# Shaping a minibinder against YciH, substitution by substitution

The target was YciH, a stress response translation initiation inhibitor. The site addressed here comprised a helix, the glycine-rich loop following it, and nearby strands and loops, with arginines and lysines spread across the surface.

Target sequence: MNHRLVYSTDHGDERRREGASAALETEARPSPDGIVRVSREKTGRRGKTVTVVRGLGGNLASIAADLRKRCGTGGTAKDGVIEIQGDHADRVVARLQEQGHQVKRSGG

The starting binder, a helical design of 73 residues: SNEDEKEAEKIAAKATKEVLKEVDTDDPDVVDKKATAKVKKEAAGKVKLPEEDLKDITNDVVGKVLAEKEKAG

Folding the sequences together gives this model.
């Protein structure tokens, strides 16, 4: 009754790749250098300009809400990135600097 | 069309102001969700736009209305 040739029915499939980390974290992680980067992109929905914020950590939905009110426009927080509708990069940089972030304009 | 977008903006502004009377918050995410639901209902059969465009227009209008409310203070 031992485990010689008996097919183990409890041998589950543990096909796992390395890199499985704590999946309970839903907040964004800051960039490694601590610099928040703000850019203007023209690939927004309906072909409109958007201001994009990358490298910001913490609760992005709360920060995006503040930026939307400040800019008087639409915005979202998705996949670790904040998008603010319109060309508001300078205002966004200034607001994030007021909040104590180290911020740079990126792009080209 | 441009006429559909203008109508959607009117619907969204009305919906946003109604939501602000119904809730005790001006959290844009809460207002977005409730206003979008109202806009989808009101625009049905009146405005020929994809739902994603209605959502984008509503998101933008919510931001404008909230900013105007804060300035009027």
């Amino acid at each position: 009754m031992n485990h010689r040739l008996v097919y183990s029915t409890d041998h589950g499939d543990e096909r796992r790749r390395e890199g499985a980390s704590a999946a309970l974290e839903t907040e964004a992680r800051p960039s490694p250098d601590g610099i928040v980067r703000v850019s203007r992109e023209k690939t927004g929905r309906r072909g409109k300009t958007v201001t994009v914020v990358r490298g910001l950590g913490g609760n992005l939905a709360s920060i995006a809400a503040d930026l939307r009110k400040r800019c008087g426009t639409g915005g979202t927080a998705k996949d670790g990135v904040i998008e603010i509708q319109g060309d508001h990069a300078d205002r966004v940089v200034a607001r994030l600097q007021e909040q104590g972030h180290q911020v740079k304009r990126s792009g080209g | 069309s441009n006429e559909d977008e203008k109508e959607a903006e009117k619907i969204a502004a009305k919906a946003t102001k109604e939501v602000l009377k119904e809730v005790d918050t001006d959290d844009p995410d809460v207002v977005d969700k409730k206003a979008t639901a109202k806009v989808k209902k009101e625009a049905a059969g009146k405005v020929k736009l994809p739902e994603e465009d209605l959502k984008d227009i509503t998101n933008d209008v919510v931001g404008k209305v909230l900013a105007e409310k804060e300035k009027a203070g």

At the outset, the binder's helix 2 and the loop before it met the target helix at A65, R68 and K69. Binder helix 3 lay along target T73, G74 and G75 and reached R45, while helix 1 touched target R46.

All structures and binding outcomes here were computed rather than measured. Each mutant was compared with its parent, the best design up to that point, and only a predicted improvement was carried forward.

## Acidic residues at the rim

After E5R, in helix 1, the binder was predicted to bind about as before. The glutamate had formed a salt bridge with target R46, whereas the arginine put a positive charge close to target R46 and K48. Trading attraction for repulsion sounds costly, but charge pairs exposed to water often contribute little, which may have applied here. E5 stayed.

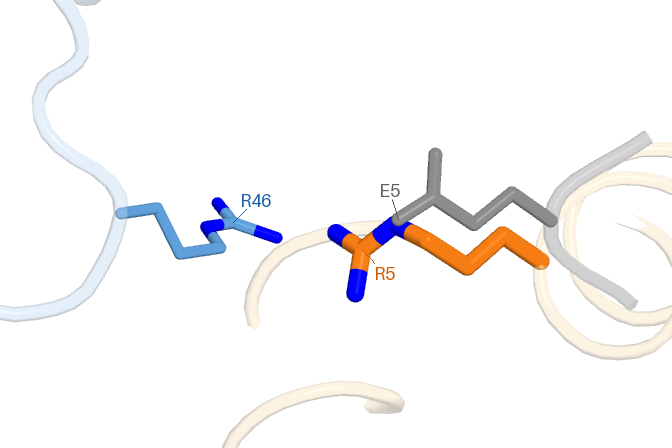
E5R beside target R46, with the old side chain in gray, the new one in orange and the target residue in blue. Only one of the repeated predictions is pictured each time, with dashes for its possible hydrogen bonds; the text counts only contacts that most of the models share.

When D26A was introduced into the loop before helix 2, modelled binding held steady. Alanine gave up the salt bridge to target K69 and made no lasting contact of its own, while binder A67 settled against target G72. Either the bridge was worth little or the new packing offset its loss. The parent was kept.

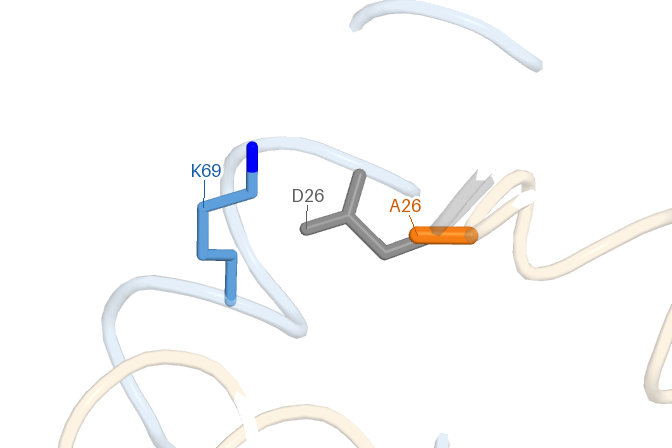
D26A shown with target K69.

The predicted consequence of E52D, in helix 3, was preserved binding. Neither glutamate nor the shorter aspartate engaged the target consistently, and the charge was the same, so the interface presumably had little to respond to. The substitution was not retained.

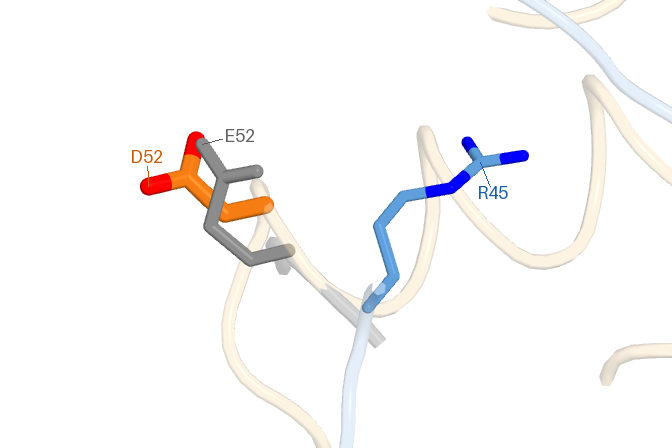
E52D shown with target R45.

## Helix 3 and the glycine-rich loop

After G63L, the binder was expected to bind far more loosely, and the mutant was dropped. Binder G63, in helix 3, had only grazed target R68, G72 and T73, yet with leucine there the complex could not be modelled reliably. Sparse contacts need not mean spare room. Glycine probably let the helix lie close to the target loop, where a branched side chain would force the two apart.

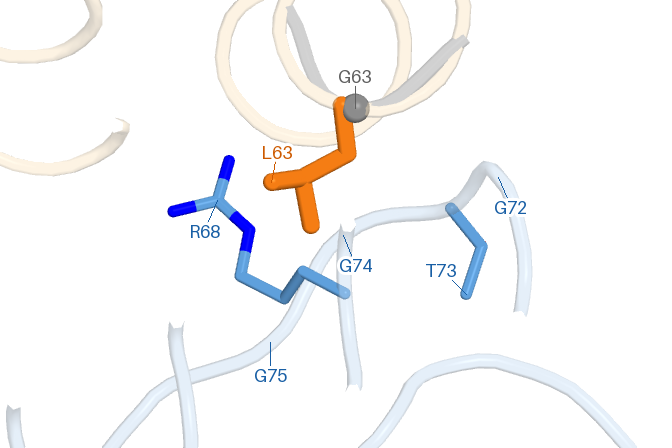
G63L laid onto the parent's pose, with target R68, G72, T73, G74 and G75.

When D60K and A67Y were introduced together into helix 3, predicted binding improved, and this mutant became the parent. D60 had hydrogen-bonded to target T73 and the backbone of G74, whereas lysine only brushed that loop and Q85. A67 had skimmed target K69 and G72, whereas tyrosine packed against R70 and G72. Binder D53 also gained a salt bridge to target R45. Although the aromatic packing was the more obvious explanation, this mutant alone could not show which substitution mattered.

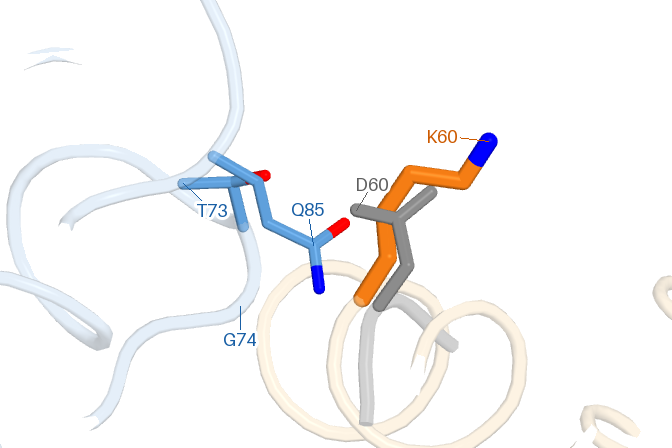
D60K shown with target T73, G74 and Q85.

## Where helices 2 and 3 meet the target

P28G, near the start of helix 2, resulted in weaker predicted binding. The proline ring had rested on A65 and K69 of the target helix, while glycine managed only a glancing contact with R68. Proline offers both a compact nonpolar surface and a constrained backbone, and the loss of either could account for the decline. P28 was kept.

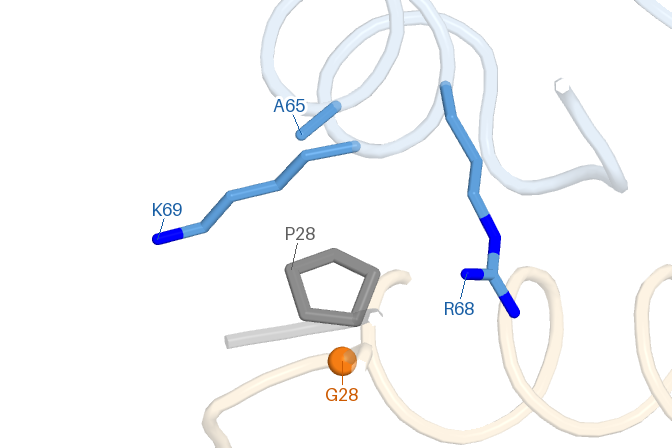
P28G shown with target A65, R68 and K69.

After D32E in helix 2 and G63D in helix 3, the binder was predicted to bind much more loosely. In the parent, D32 formed a salt bridge with target R68 and G63 lay lightly against the target loop. The mutant had no dependable placement from which to read new contacts, and it was discarded. Crowding at position 63 would fit the earlier leucine result, but the longer acid at position 32 may also have contributed.

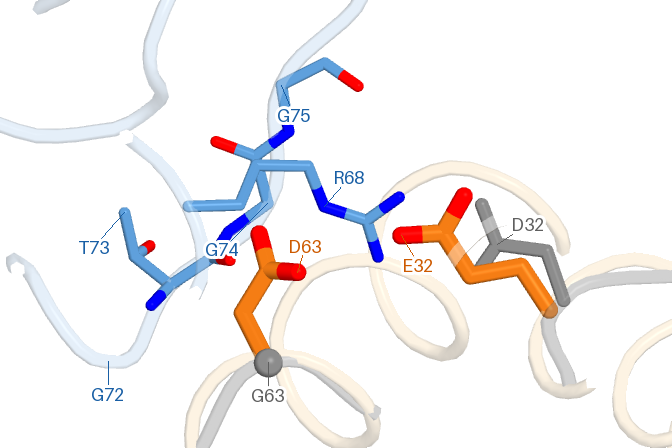
G63D and D32E laid onto the parent's pose, with target R68 and G72 through G75.

When D56Q was introduced into helix 3, computed binding declined, so D56 remained. In the parent this residue made a backbone hydrogen bond with target Q85, which glutamine scarcely touched. The substitution also removed a negative charge near target R45, the salt-bridge partner of D56 in the starting design. Both changes plausibly counted against it.

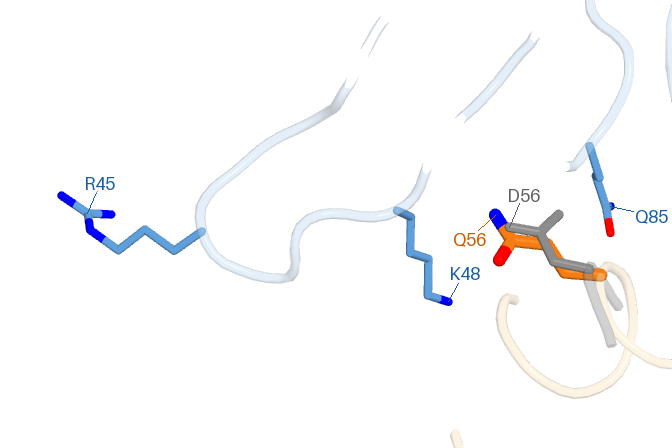
D56Q shown with target R45, K48 and Q85.

The consequence of Y67A was essentially unchanged predicted binding. The tyrosine's packing on target R70 and G72 gave way to faint alanine contacts with K69 and G72. This mutant differed from the starting design only by D60K, so the earlier gain appears to have come mainly from the lysine. The lysine's own slight contacts did not explain why. With no improvement from the reversion, Y67 stayed in the parent.

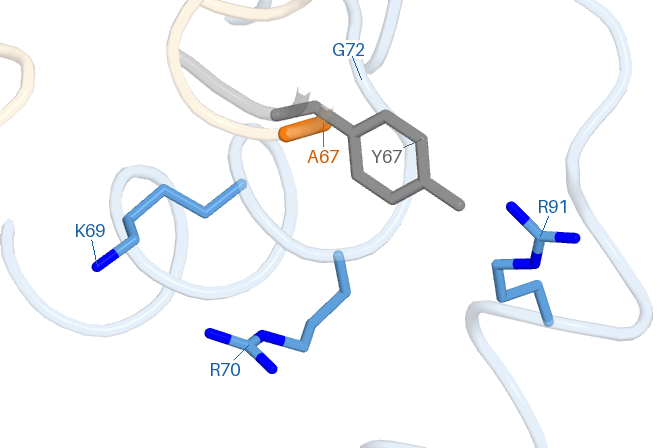
Y67A shown with target K69, R70, G72 and R91.

After V62E, in helix 3, the binder was expected to bind far more loosely. Valine had made only marginal contact with target R68, and the glutamate mutant yielded no trustworthy bound arrangement. A nearby arginine does not guarantee a useful salt bridge. The valine may have supported the binder's own packing, or occupied a spot too sheltered for a charge. It was kept.

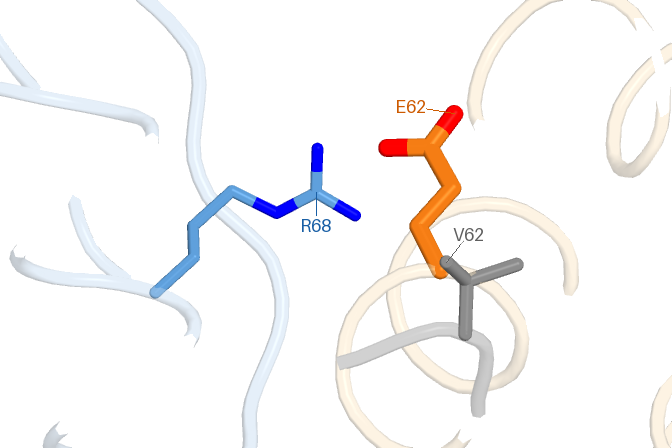
V62E laid onto the parent's pose, with target R68.

When G63S and Y67W were introduced into the parent, predicted binding fell sharply, and neither was retained. The close approach of G63 to the target loop and the packing of Y67 on target R70 and G72 were replaced by a complex too uncertain to interpret. The bulkier tryptophan could have been responsible, but position 67 had already tolerated a large change in size. Suspicion therefore leaned toward position 63, where even serine might be too big.

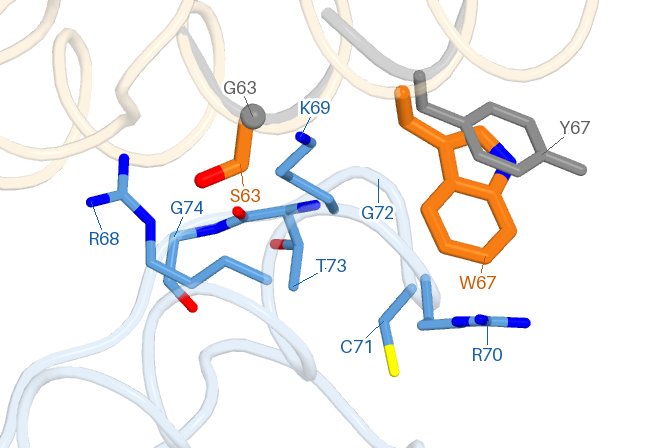
Y67W and G63S laid onto the parent's pose, with target R68 through G74.

## Around target R68 and K69

N59Q, in helix 3, brought stronger predicted binding and was carried forward. Asparagine had made a backbone hydrogen bond with target R68, bonded to the backbone of G75 and to Q85, and packed against G74. Glutamine kept only the bonds to R68 and G75. Its extra methylene may have let the amide sit in a more comfortable geometry, although the contacts alone did not account for the gain.

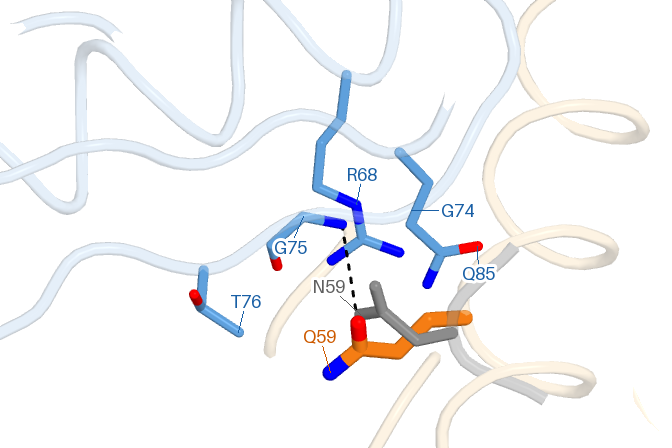
N59Q shown with target R68, G74, G75, T76 and Q85.

After P28T, the binder was predicted to bind far more loosely, and proline stayed. Threonine still rested on target A65 but lost K69, and a new salt bridge between binder E70 and target R70 evidently did not compensate. Together with P28G, this suggested that the shape or rigidity of the proline ring mattered. The contacts left unclear why threonine cost so much while retaining some packing.

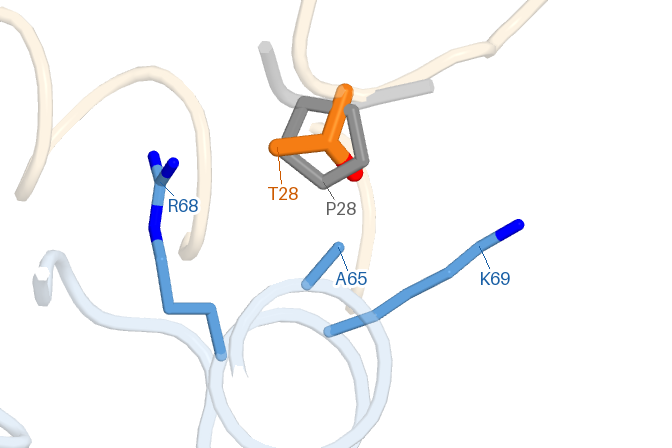
P28T shown with target A65, R68 and K69.

When G63L was introduced again, now alongside Q59, K60 and Y67, modelled binding dropped steeply. As before, glycine's light touch on target R68, G72 and T73 gave way to a binder that could not be placed with confidence. The surrounding substitutions had apparently opened no room for leucine, and G63 remained.

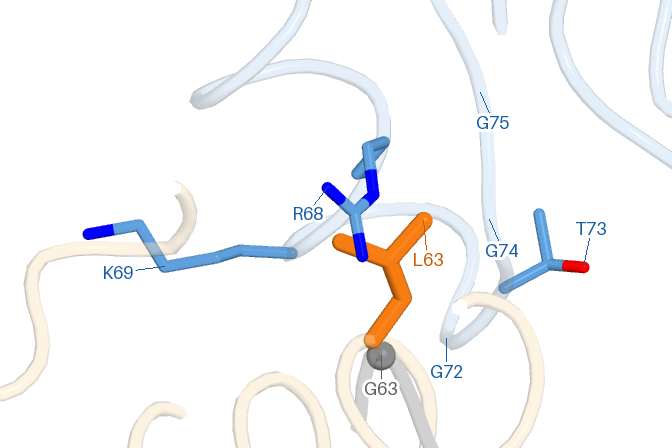
G63L laid onto the parent's pose, with target R68, K69 and G72 through G75.

The consequence of Q59F was greatly weakened predicted binding. Glutamine had hydrogen-bonded with target R68 and the backbone of G75, while phenylalanine produced no credible pose. Exposed backbone favors a polar partner, and a rigid phenyl ring probably added bulk without replacing the amide's bonding. Q59 was kept.

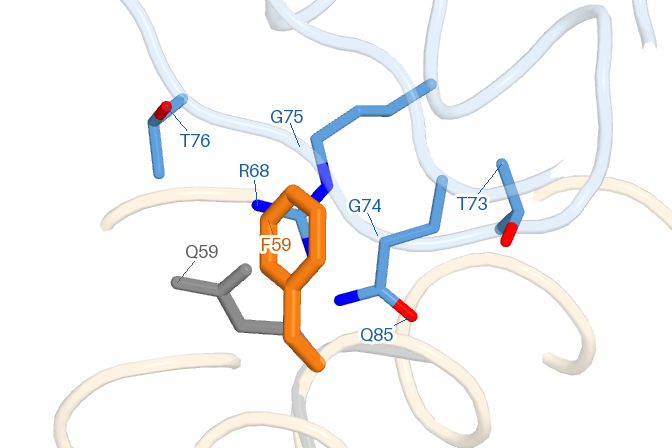
Q59F laid onto the parent's pose, with target R68, T73 through T76 and Q85.

## Along the target helix

After L66Y, in helix 3, the binder was expected to bind more tightly, and the mutant became the parent. Both leucine and tyrosine lay against target K69. Elsewhere, binder D26 gained a backbone hydrogen bond with K69, and binder P28 gained packing on target R68. An aromatic face suits the long hydrocarbon stem of lysine, so the benefit may have come from a better local fit, a small resettling of the binder, or both.

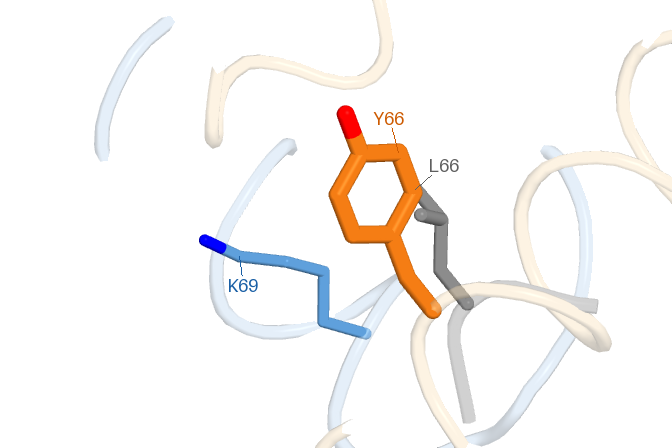
L66Y shown with target K69.

When D29W was introduced into helix 2, predicted binding improved, and tryptophan was carried forward. Aspartate had formed a salt bridge with target R68. Tryptophan instead spread across target A64, A65, R68, G75 and T76 and hydrogen-bonded to the backbone of A61. Binder E5 gained a salt bridge to target K48, while P28 lost its packing on R68.

The target's small residues here probably left a shallow surface suited to a broad indole ring, whose NH can also donate a hydrogen bond. Target R68 still had an acidic partner in binder D32, which may have made the exchange affordable.

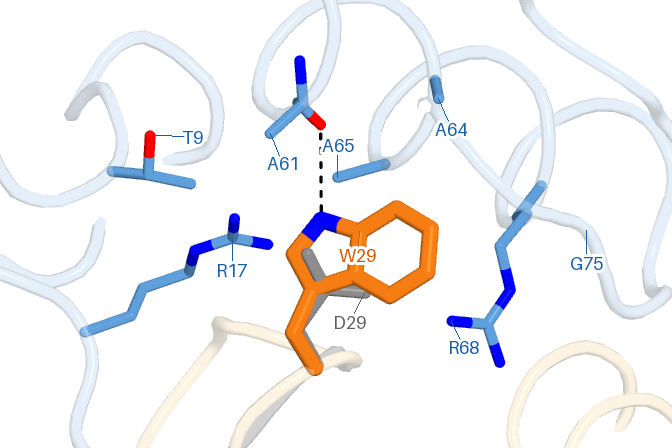
D29W with the parent laid onto the new pose, showing target residues including A61, A64, A65, R68 and G75.

Reverting two positions together, W29D and Q59N, led to much weaker predicted binding, and the parent stood. Aspartate recovered its salt bridge to target R68 at the expense of the tryptophan's broad packing and its bond to A61. Asparagine regained contacts with target G74 and Q85, and binder P28 again rested on R68. The loss could not be divided between the reversions, but it agreed with the separate gains from N59Q and D29W.

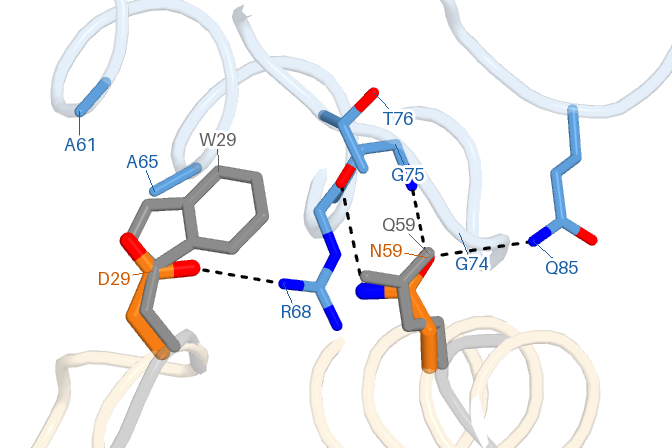
W29D and Q59N shown with target A61, A65, R68, G74 through T76 and Q85.

After K64R and Y67P, both in helix 3, the binder was predicted to bind more loosely. Arginine, like lysine, only skirted target G72 and T73. Proline lost the tyrosine's packing on target R70 and G72 and hardly reached K69. Binder D26 gained a salt bridge to target K69 and D53 packed against target R46, without rescuing the mutant. Since alanine had been tolerated at position 67, distortion of the helix by proline was a likelier cause than lost packing, though K64R was never tested alone. Neither substitution was kept.

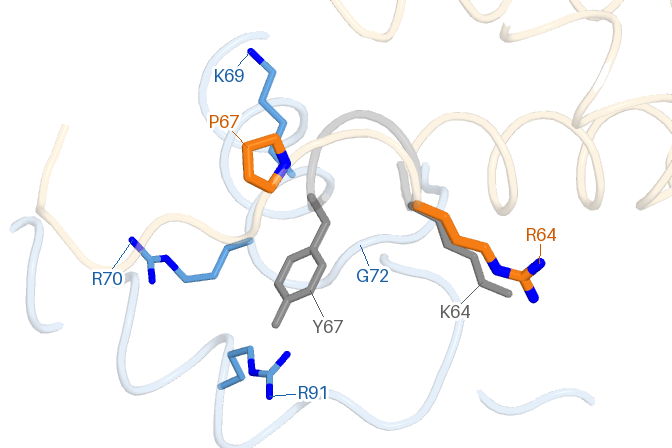
Y67P and K64R shown with target K69, R70, G72 and R91.

## The interface as a whole

The best design overall carried D29W, N59Q, D60K, L66Y and A67Y. It was predicted to bind far better than the starting design, and its interface was modelled with confidence.

Its sequence: SNEDEKEAEKIAAKATKEVLKEVDTDDPWVVDKKATAKVKKEAAGKVKLPEEDLKDITQKVVGKVYYEKEKAG

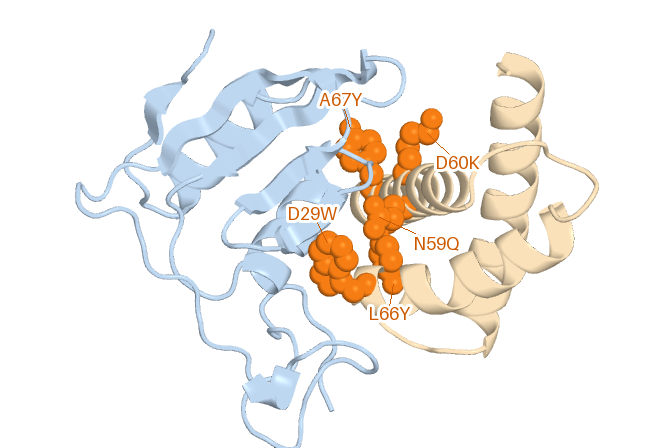
The whole final complex, with the target in pale blue, the binder in pale orange and the side chains that differ from the start as orange spheres.

Against the YciH helix, the predictions favored rings on the binder: proline at 28 on target A65 and K69, tryptophan at 29 across the patch around A64, A65 and R68, and tyrosine at 66 along K69. Beside the target's glycine-rich loop, they favored a hydrogen-bonding amide at 59, preferably glutamine, with valine kept at 62 and glycine at 63. Lysine appeared preferable to aspartate at 60, while position 67 accepted either tyrosine or alanine.

Acidic binder residues complemented the target's positive charges, with D32 facing R68 and D53 and D56 facing R45. Aspartate was favored over glutamine at 56, whereas the salt bridges from E5 and D26 could each be removed from the starting design at little predicted cost.

The predictions argued against replacing P28, or placing phenylalanine at 59, glutamate at 62 or, less certainly, proline at 67. Most consistently, they disfavored designs with a side chain added at 63, where the binder seemed to need an unobstructed approach to the target loop.